Q: A lysine on one of the target's loops is met by both chains of the starting antibody Fv. The target is a PilT protein domain protein from Geodermatophilaceae, possibly just one domain of it.

Target sequence: MRVLLDTHALVWAATTPERLGSGADVLADADVRLVSAVSIWELAIKQHLGKLSVGSDVRVWTRRVTSELVLDHLPVTADHAAAVEHLPDVHRDPFDRLLVAQAVAEGAVLLTADDRLTAYGDVVRLVG

Starting Fv: VH: EVQLVESGGGLVQPGGSLRLSCAASEFIFDDQAMSWVRQAPGKGLEWVSVIAEGGNIAYADSVKGRFTISRDNSKNTLYLQMNSLRAEDTGVYYCARDKNDSMAYWGQGTLVTVSS VL: DIQMTQSPSSLSASVGDRVTITCQASQDIDYELNWYQQKPGKAPKLLIFDASDLQTGVPSRFSASGSGTDFTFTISSLQPEDIATYYCHQNYGLPYTFGQGTRLEIK

Predicted structure:
């Protein structure tokens, strides 16, 4: 199974994996574990604004976590971005909408703590 | 659901101190932001302080240097230490916990009265 | 600090009326704006987040729109249970700030 981590799931996986609940087993058993450039971008914005902290420079933190958790980076492609047009109007957040579009395009399950995203269906797995 | 219960409010003289507590009914280990919000009698809501996700702390200018927010994850409890209290600090103090970056869970508040 | 200017400060309307409340930010806050309802003696209740997204369980007569600096909150058909004070709140940047509130009454 292919999994895609949202920003909070990524931070939990790196710091307190027990907070993922059953999501920790899903992540451990996955064939491919993806982290999107979208999540790194969101993390950088939130840390800059003081709304979230990982305790170090985001680029350095990301490199370490990617190595420790054996994650594959997922870039944002034009096809990913364009796919957002066809998502239902569940919510407004462009970061989350792009993550959902990427999960669909990559045949991955998006792990998220955000229960609003469950309205997108089986592509989303709620953790936490 | 997560339930939040504030305590520690009461009557205190100007210059005095109080420590407010906010106990959660479930785990708050998810590191989501938690805030204190106050409301003076007959007035609007005023954000007071937050422990943001990852531990960053911020205060409203009106309380900087006098109030200290803290969290004890082993007790599922948020605290607000209030020192050098002034009459304008009188009000109901709510704790709130974020869900998806919005203050979705609120306690029912505890009254703080600062009066001679 | 980001100032939130809410208007009107109070409002009277009849059951069934369309009610509109506005909120203006002192700088661009993108869509990081929330709307809260507070009934007398009760804690605030989140109605709308991210400028336009309805919180689970909130009736569809509530809606909101806007981005940047100008935001609008609407009740399409006022009900008696909607008597409350309504607040906008920005969570774009610290320190977070509320509007001054709009007290809504039924005529």
């Amino acid at each position: 199974m292919r999994v895609l981590l949202d920003t909070h799931a990524l931070v939990w996986a790196a710091t307190t994996p027990e907070r993922l609940g059953s999501g920790a087993d899903v992540l451990a058993d996955a064939d491919v574990r993806l982290v999107s450039a979208v999540s790194i971008w969101e993390l950088a914005i939130k840390q800059h604004l003081g709304k979230l902290s990982v305790g170090s420079d985001v680029r350095v933190w990301t490199r370490r976590v990617t190595s420790e958790l054996v994650l594959d980076h997922l870039p944002v492609t034009a096809d990913h971005a364009a796919a957002v047009e066809h998502l239902p109007d569940v919510h407004r957040d462009p970061f989350d909408r792009l993550l959902v579009a990427q999960a669909v395009a990559e045949g991955a399950v998006l792990l998220t703590a955000d229960d609003r995203l469950t309205a997108y269906g089986d592509v989303v797995r709620l953790v936490g | 659901e997560v339930q939040l219960v504030e305590s520690g409010g009461g009557l205190v003289q100007p210059g005095g101190s109080l420590r407010l507590s906010c106990a959660a009914s479930e785990f708050i280990f998810d590191d989501q932001a938690m805030s204190w919000v106050r409301q003076a009698p007959g007035k609007g809501l005023e954000w007071v302080s937050v422990i943001a996700e990852g531990g960053n702390i911020a205060y409203a200018d009106s309380v900087k240097g006098r109030f200290t927010i803290s969290r004890d994850n082993s007790k599922n409890t948020l605290y607000l230490q209030m020192n050098s209290l002034r009459a304008e600090d009188t009000g109901v103090y709510y704790c709130a916990r974020d869900k998806n970056d919005s203050m979705a869970y609120w306690g029912q508040g505890t009254l703080v009265t600062v009066s001679s | 600090d980001i100032q939130m200017t809410q208007s009107p400060s109070s409002l009277s309307a009849s059951v069934g009326d369309r009610v509109t409340i506005t909120c203006q930010a002192s700088q661009d806050i993108d869509y990081e704006l929330n709307w809260y309802q507070q009934k007398p003696g009760k804690a605030p209740k989140l109605l709308i987040f991210d400028a336009s997204d309805l919180q689970t369980g909130v009736p569809s007569r509530f809606s909101a729109s806007g981005s940047g600096t100008d935001f609008t909150f609407t009740i399409s058909s006022l009900q008696p249970e909607d008597i409350a004070t309504y607040y906008c709140h920005q969570n774009y940047g610290l320190p977070y700030t509320f509007g001054q509130g709009t007290r809504l009454e039924i005529k």

How does the Fv meet that lysine and its surroundings?

A: Every structure and outcome here is computed, and none is measured. Numbering runs sequentially along each chain, and Fv residues are marked heavy or light. The lysine is target K51. Light E32 forms a salt bridge with it, the backbone of light N91 hydrogen bonds to it, and heavy A52 rests against it. Elsewhere, the heavy chain reaches target H8, R19 and K46, while the light chain covers target H91 to P94. Both touch target R116. Each design is compared with the template, meaning the best design so far.

Q: What does E to D at position 53 of the heavy chain do?

A: Predicted affinity is far lower, so the starting Fv remains the template. Heavy E53, in CDR-H2, hydrogen bonds to target H8, lies against H8 and L52, and pairs its backbone with that of target S53. With aspartate, the Fv cannot be placed reliably. The charge is unchanged, which suggests that the site needs the longer reach of glutamate.

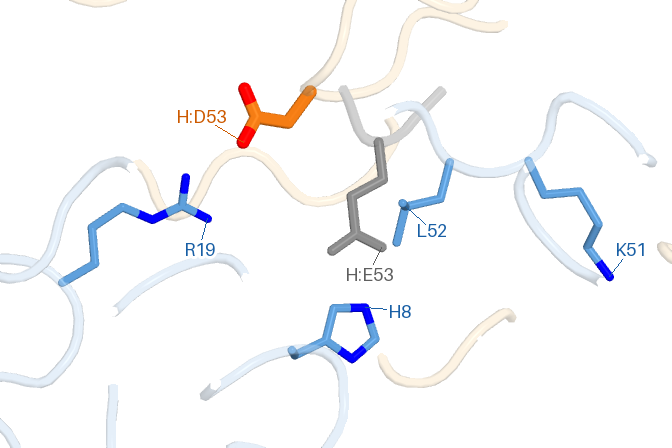
Heavy E to D at position 53 is laid onto the template's pose, with the old side chain gray, the new one orange, and target H8, R19, K51 and L52 blue. Here and below, any dashes link polar atoms that lie close in one sampled model; the text follows the consensus of the predictions, so the two can differ.

Q: How about two light-chain substitutions, E to K at position 32 and Y to F at position 96?

A: The pair is computed to be strongly unfavorable and is dropped. In the template, light E32 in CDR-L1 pairs with target K51, which light Y96 in CDR-L3 only grazes. No dependable arrangement emerges for this design. Repulsion between the new lysine and K51 is a plausible cause, but its effect cannot be separated from the loss of the tyrosine hydroxyl.

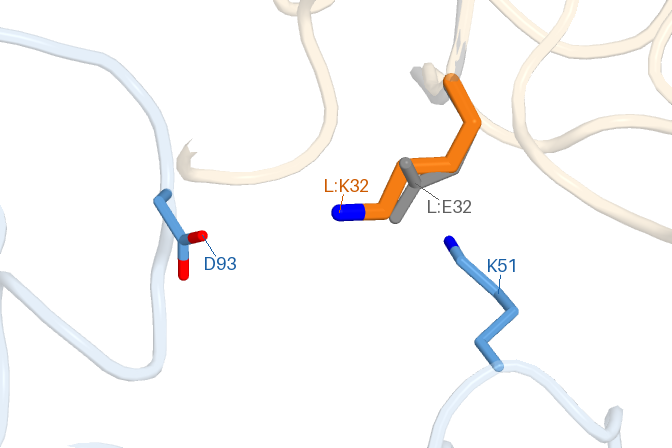
Light E to K at position 32 is shown with target K51 and D93.

Q: And N to S at position 91 with Y to W at position 96, both light?

A: This design scores far below the template and is not kept. Both positions lie in CDR-L3 beside target K51, and the new binding geometry is too uncertain to read. A bulky tryptophan might crowd the lysine, or serine might shift the backbone that hydrogen bonds to it. Either substitution could be responsible.

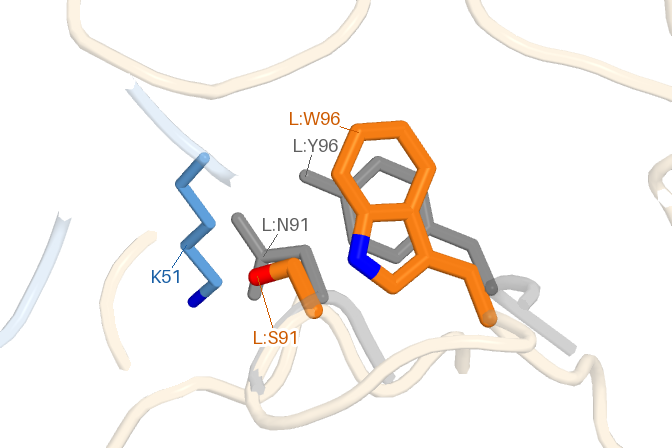
Light N to S at position 91 and Y to W at position 96 appear with target K51.

Q: What follows from D to T at position 30 of the light chain?

A: The predicted effect is positive, and this becomes the template. Neither residue at this CDR-L1 position keeps a steady contact with the target. The substitution removes a negative charge, but direct contacts do not explain the gain.

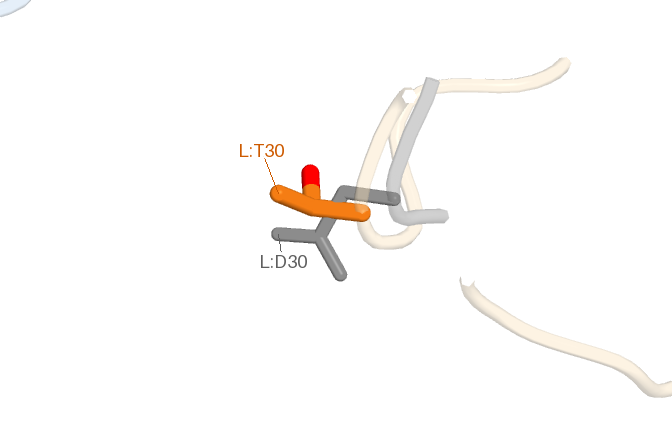
Light D to T at position 30 is shown, with no target residue near enough to draw.

Q: What about its neighbor, light Y to D at position 31?

A: That is predicted to destabilize the complex, so tyrosine stays. Its ring lies against target R92 and P94, which aspartate hardly reaches. Light S52 picks up a hydrogen bond to R92, but the backbone of light G66 loses one, and heavy D31 loses its links to target W12 and R19. Even beside an arginine, a broad ring seems more useful here than a negative charge.

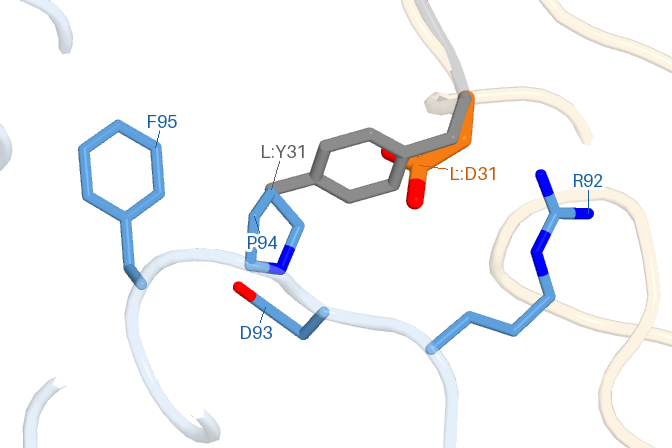
Light Y to D at position 31 is drawn with target R92, D93, P94 and F95.

Q: How does F to M at position 49 of the light chain fare?

A: Predicted affinity is higher, and methionine joins light T30 in the template. This framework position touches target R116 both before and after. The difference is next door, where light D50 recovers a salt bridge to R116 also seen in the starting Fv. A flexible methionine may let the arginine settle against that aspartate more easily than a rigid ring does.

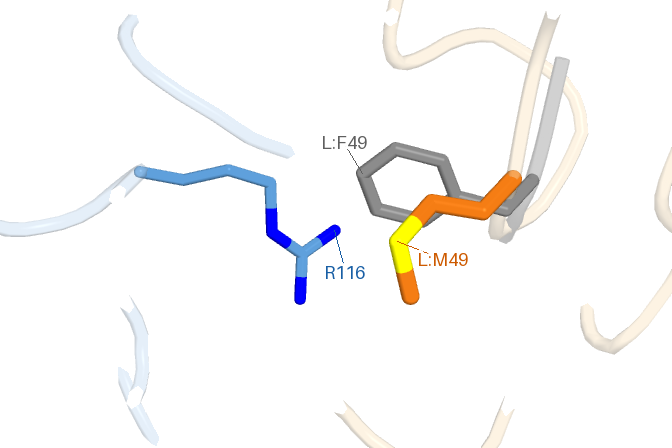
Light F to M at position 49 is shown beside target R116.

Q: In the heavy chain, what does D to E at position 101 do?

A: It scores about level with the template and is not adopted. Heavy D101, in CDR-H3, forms a salt bridge with target K46, hydrogen bonds to target H8, and sits near the like charge of target E42. Glutamate keeps both charge interactions and leans on H8 in place of the hydrogen bond. A close approach between heavy R97 and target R19 also disappears. Either acid appears to fit.

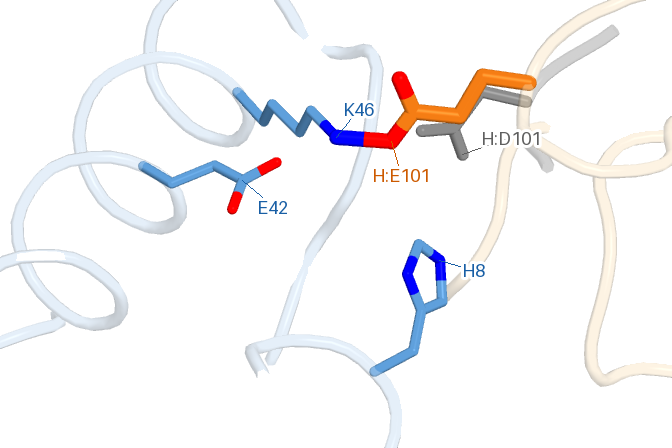
Heavy D to E at position 101 appears with target H8, E42 and K46.

Q: And D to K at position 101 of the same chain?

A: The predicted effect is strongly negative, so aspartate stays. No trustworthy placement of the Fv remains. Lysine could in principle pair with target E42, but it gives up the salt bridge to target K46 and brings a positive charge near it. Since glutamate is tolerated, pairing with K46 probably matters more than avoiding E42.

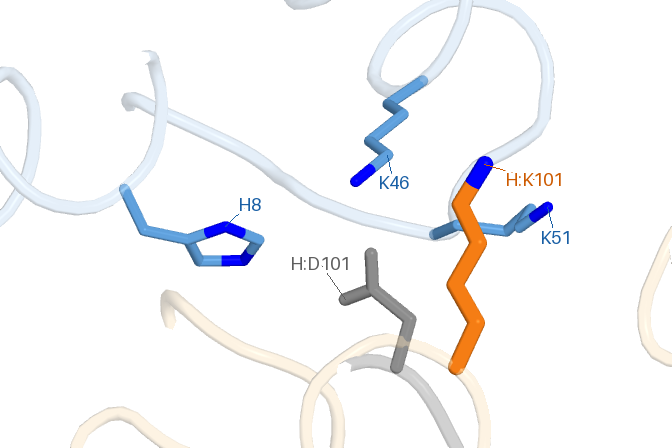
Heavy D to K at position 101 is laid onto the template's pose, with target H8, K46 and K51.

Q: What happens with light D to G at position 53?

A: The design scores below the template and is set aside. Light D53, in CDR-L2, rests on target H91 and forms a salt bridge with target R116, and glycine does neither. Heavy N100 also loses its hydrogen bond to target D114, and light Y31 comes away from target R92. Light D50 no longer sits near the like charge of target D93, but that apparently does not compensate.

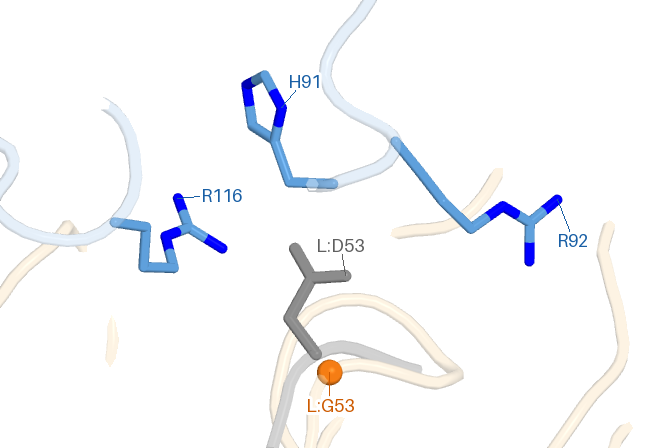
Light D to G at position 53 is shown with target H91, R92 and R116.

Q: Suppose heavy R to L at position 97 is combined with light N to T at position 91?

A: Predicted affinity is essentially unchanged, and the template stands. Leucine in CDR-H3 removes a positive charge near target R19 but makes no lasting contact itself. Light T91 keeps the hydrogen bond to target K51, as a bond made through the backbone allows. Heavy D31 gains a hydrogen bond to target T16, and light Y96 settles against K51. The substitutions may each be neutral, or they may cancel.

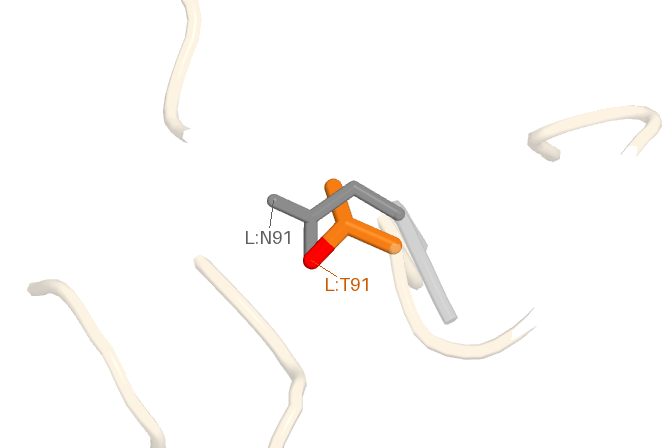
Light N to T at position 91 is shown, with no target residue within drawing distance.

Q: What about D to N at position 53 of the light chain?

A: It is computed to be unfavorable, and aspartate is retained. Asparagine still rests on target H91 but lacks the salt bridge to target R116. As with glycine, heavy N100 loses its bond to target D114. Because asparagine nearly matches aspartate in shape, the two designs together point to the charge as what counts.

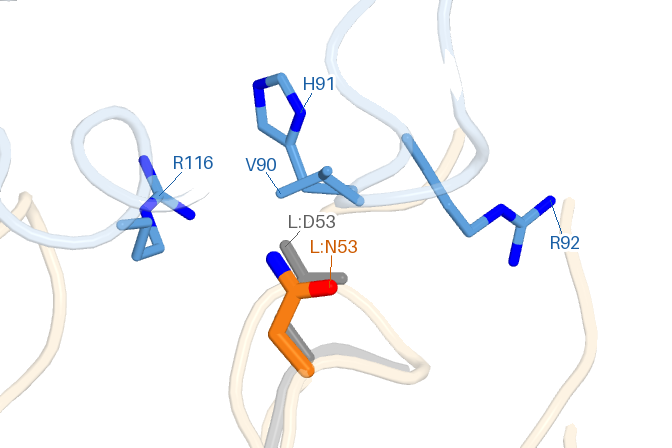
Light D to N at position 53 appears with target V90, H91, R92 and R116.

Q: How does light Y to F at position 31 compare?

A: The predicted effect is neutral, so the template keeps tyrosine. Both rings lie against target R92, D93 and P94. Taken with the aspartate result, this suggests that the ring does the work and the hydroxyl is dispensable.

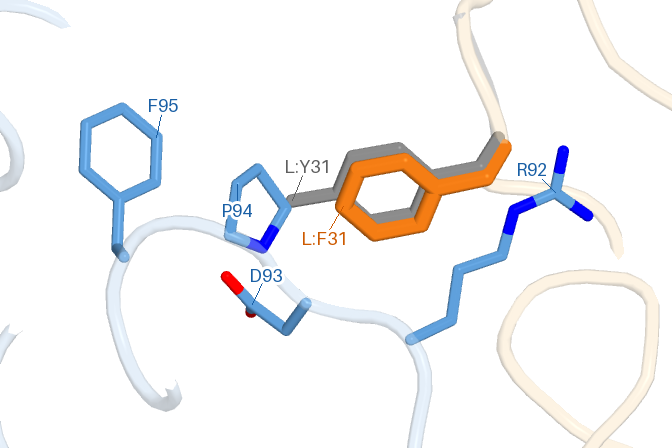
Light Y to F at position 31 is drawn with target R92, D93, P94 and F95.

Q: What comes of D to W at position 31 with Q to D at position 32, both heavy?

A: Together they are predicted to stabilize the complex, and both enter the template. Heavy D31, in CDR-H1, only brushes target T15, T16 and R19, whereas tryptophan spreads over target V11, W12, T15, L52, S53 and V54. That largely nonpolar patch suits a big aromatic ring. Heavy Q32 simply touches R19, while aspartate forms a salt bridge with it. Both changes make chemical sense, but neither is tested alone.

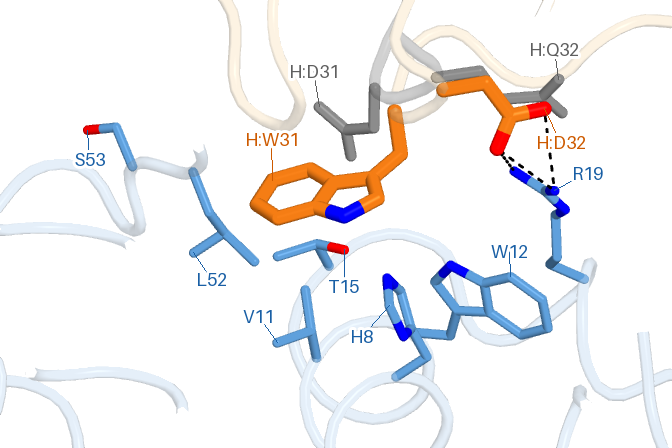
Heavy D to W at position 31 and Q to D at position 32 are shown with target H8, V11, W12, T15, R19, L52 and S53.

Q: And L to S at position 94 of the light chain?

A: Predicted affinity is much lower, so leucine stays. Light L94, in CDR-L3, sits against target G50, and with serine the complex has no convincing arrangement. Glycine leaves its backbone exposed, and a small polar side chain probably cannot cover it as leucine does.

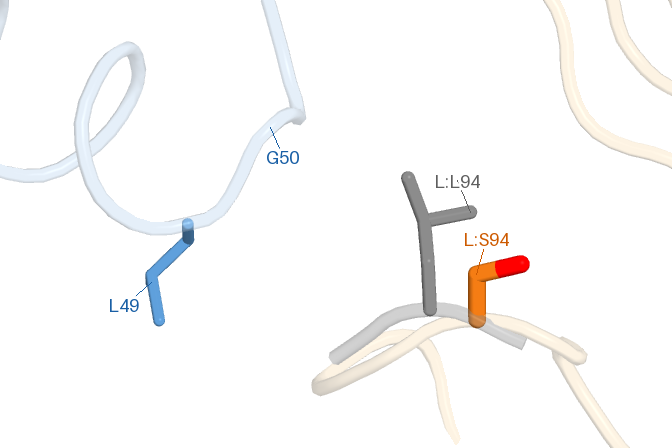
Light L to S at position 94 appears with target L49 and G50.

Q: Which design is best overall?

A: It carries light D to T at position 30 and F to M at position 49, plus heavy D to W at position 31 and Q to D at position 32. It scores far above the starting Fv, and its interface is predicted with moderate confidence.

Final sequence: VH: EVQLVESGGGLVQPGGSLRLSCAASEFIFDWDAMSWVRQAPGKGLEWVSVIAEGGNIAYADSVKGRFTISRDNSKNTLYLQMNSLRAEDTGVYYCARDKNDSMAYWGQGTLVTVSS VL: DIQMTQSPSSLSASVGDRVTITCQASQDITYELNWYQQKPGKAPKLLIMDASDLQTGVPSRFSASGSGTDFTFTISSLQPEDIATYYCHQNYGLPYTFGQGTRLEIK

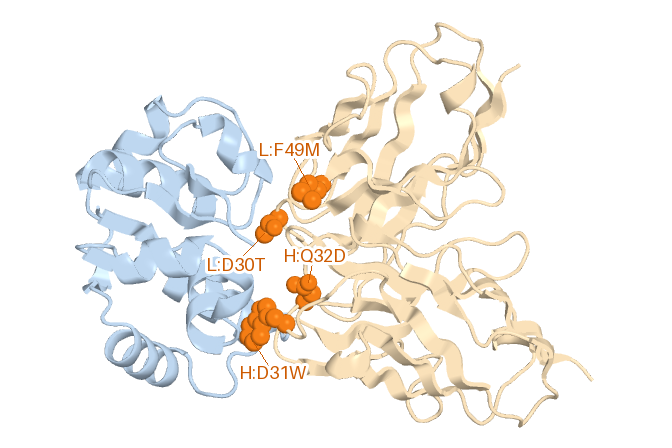
The whole final complex is shown with the target pale blue, the Fv pale orange, and side chains that differ from the start as orange spheres.

Q: What does this target want from a binder?

A: The predictions favor acids facing its basic residues: D or E at heavy 101 for target K46, and D at light 53 for target R116. Light E32 facing target K51 and heavy D32 facing target R19 fit that pattern, though the evidence comes from paired substitutions. At heavy 53, beside target H8, they favor the full length of glutamate.

They also favor nonpolar cover: leucine at light 94 over target G50, an aromatic ring at light 31 against target R92 to P94, methionine at light 49 beside R116 and, together with heavy D32, tryptophan at heavy 31 on the patch around target W12. Threonine is preferred to aspartate at light 30 for no evident reason. The changes to avoid are reversing or removing the paired charges and shortening side chains that already fit against the target.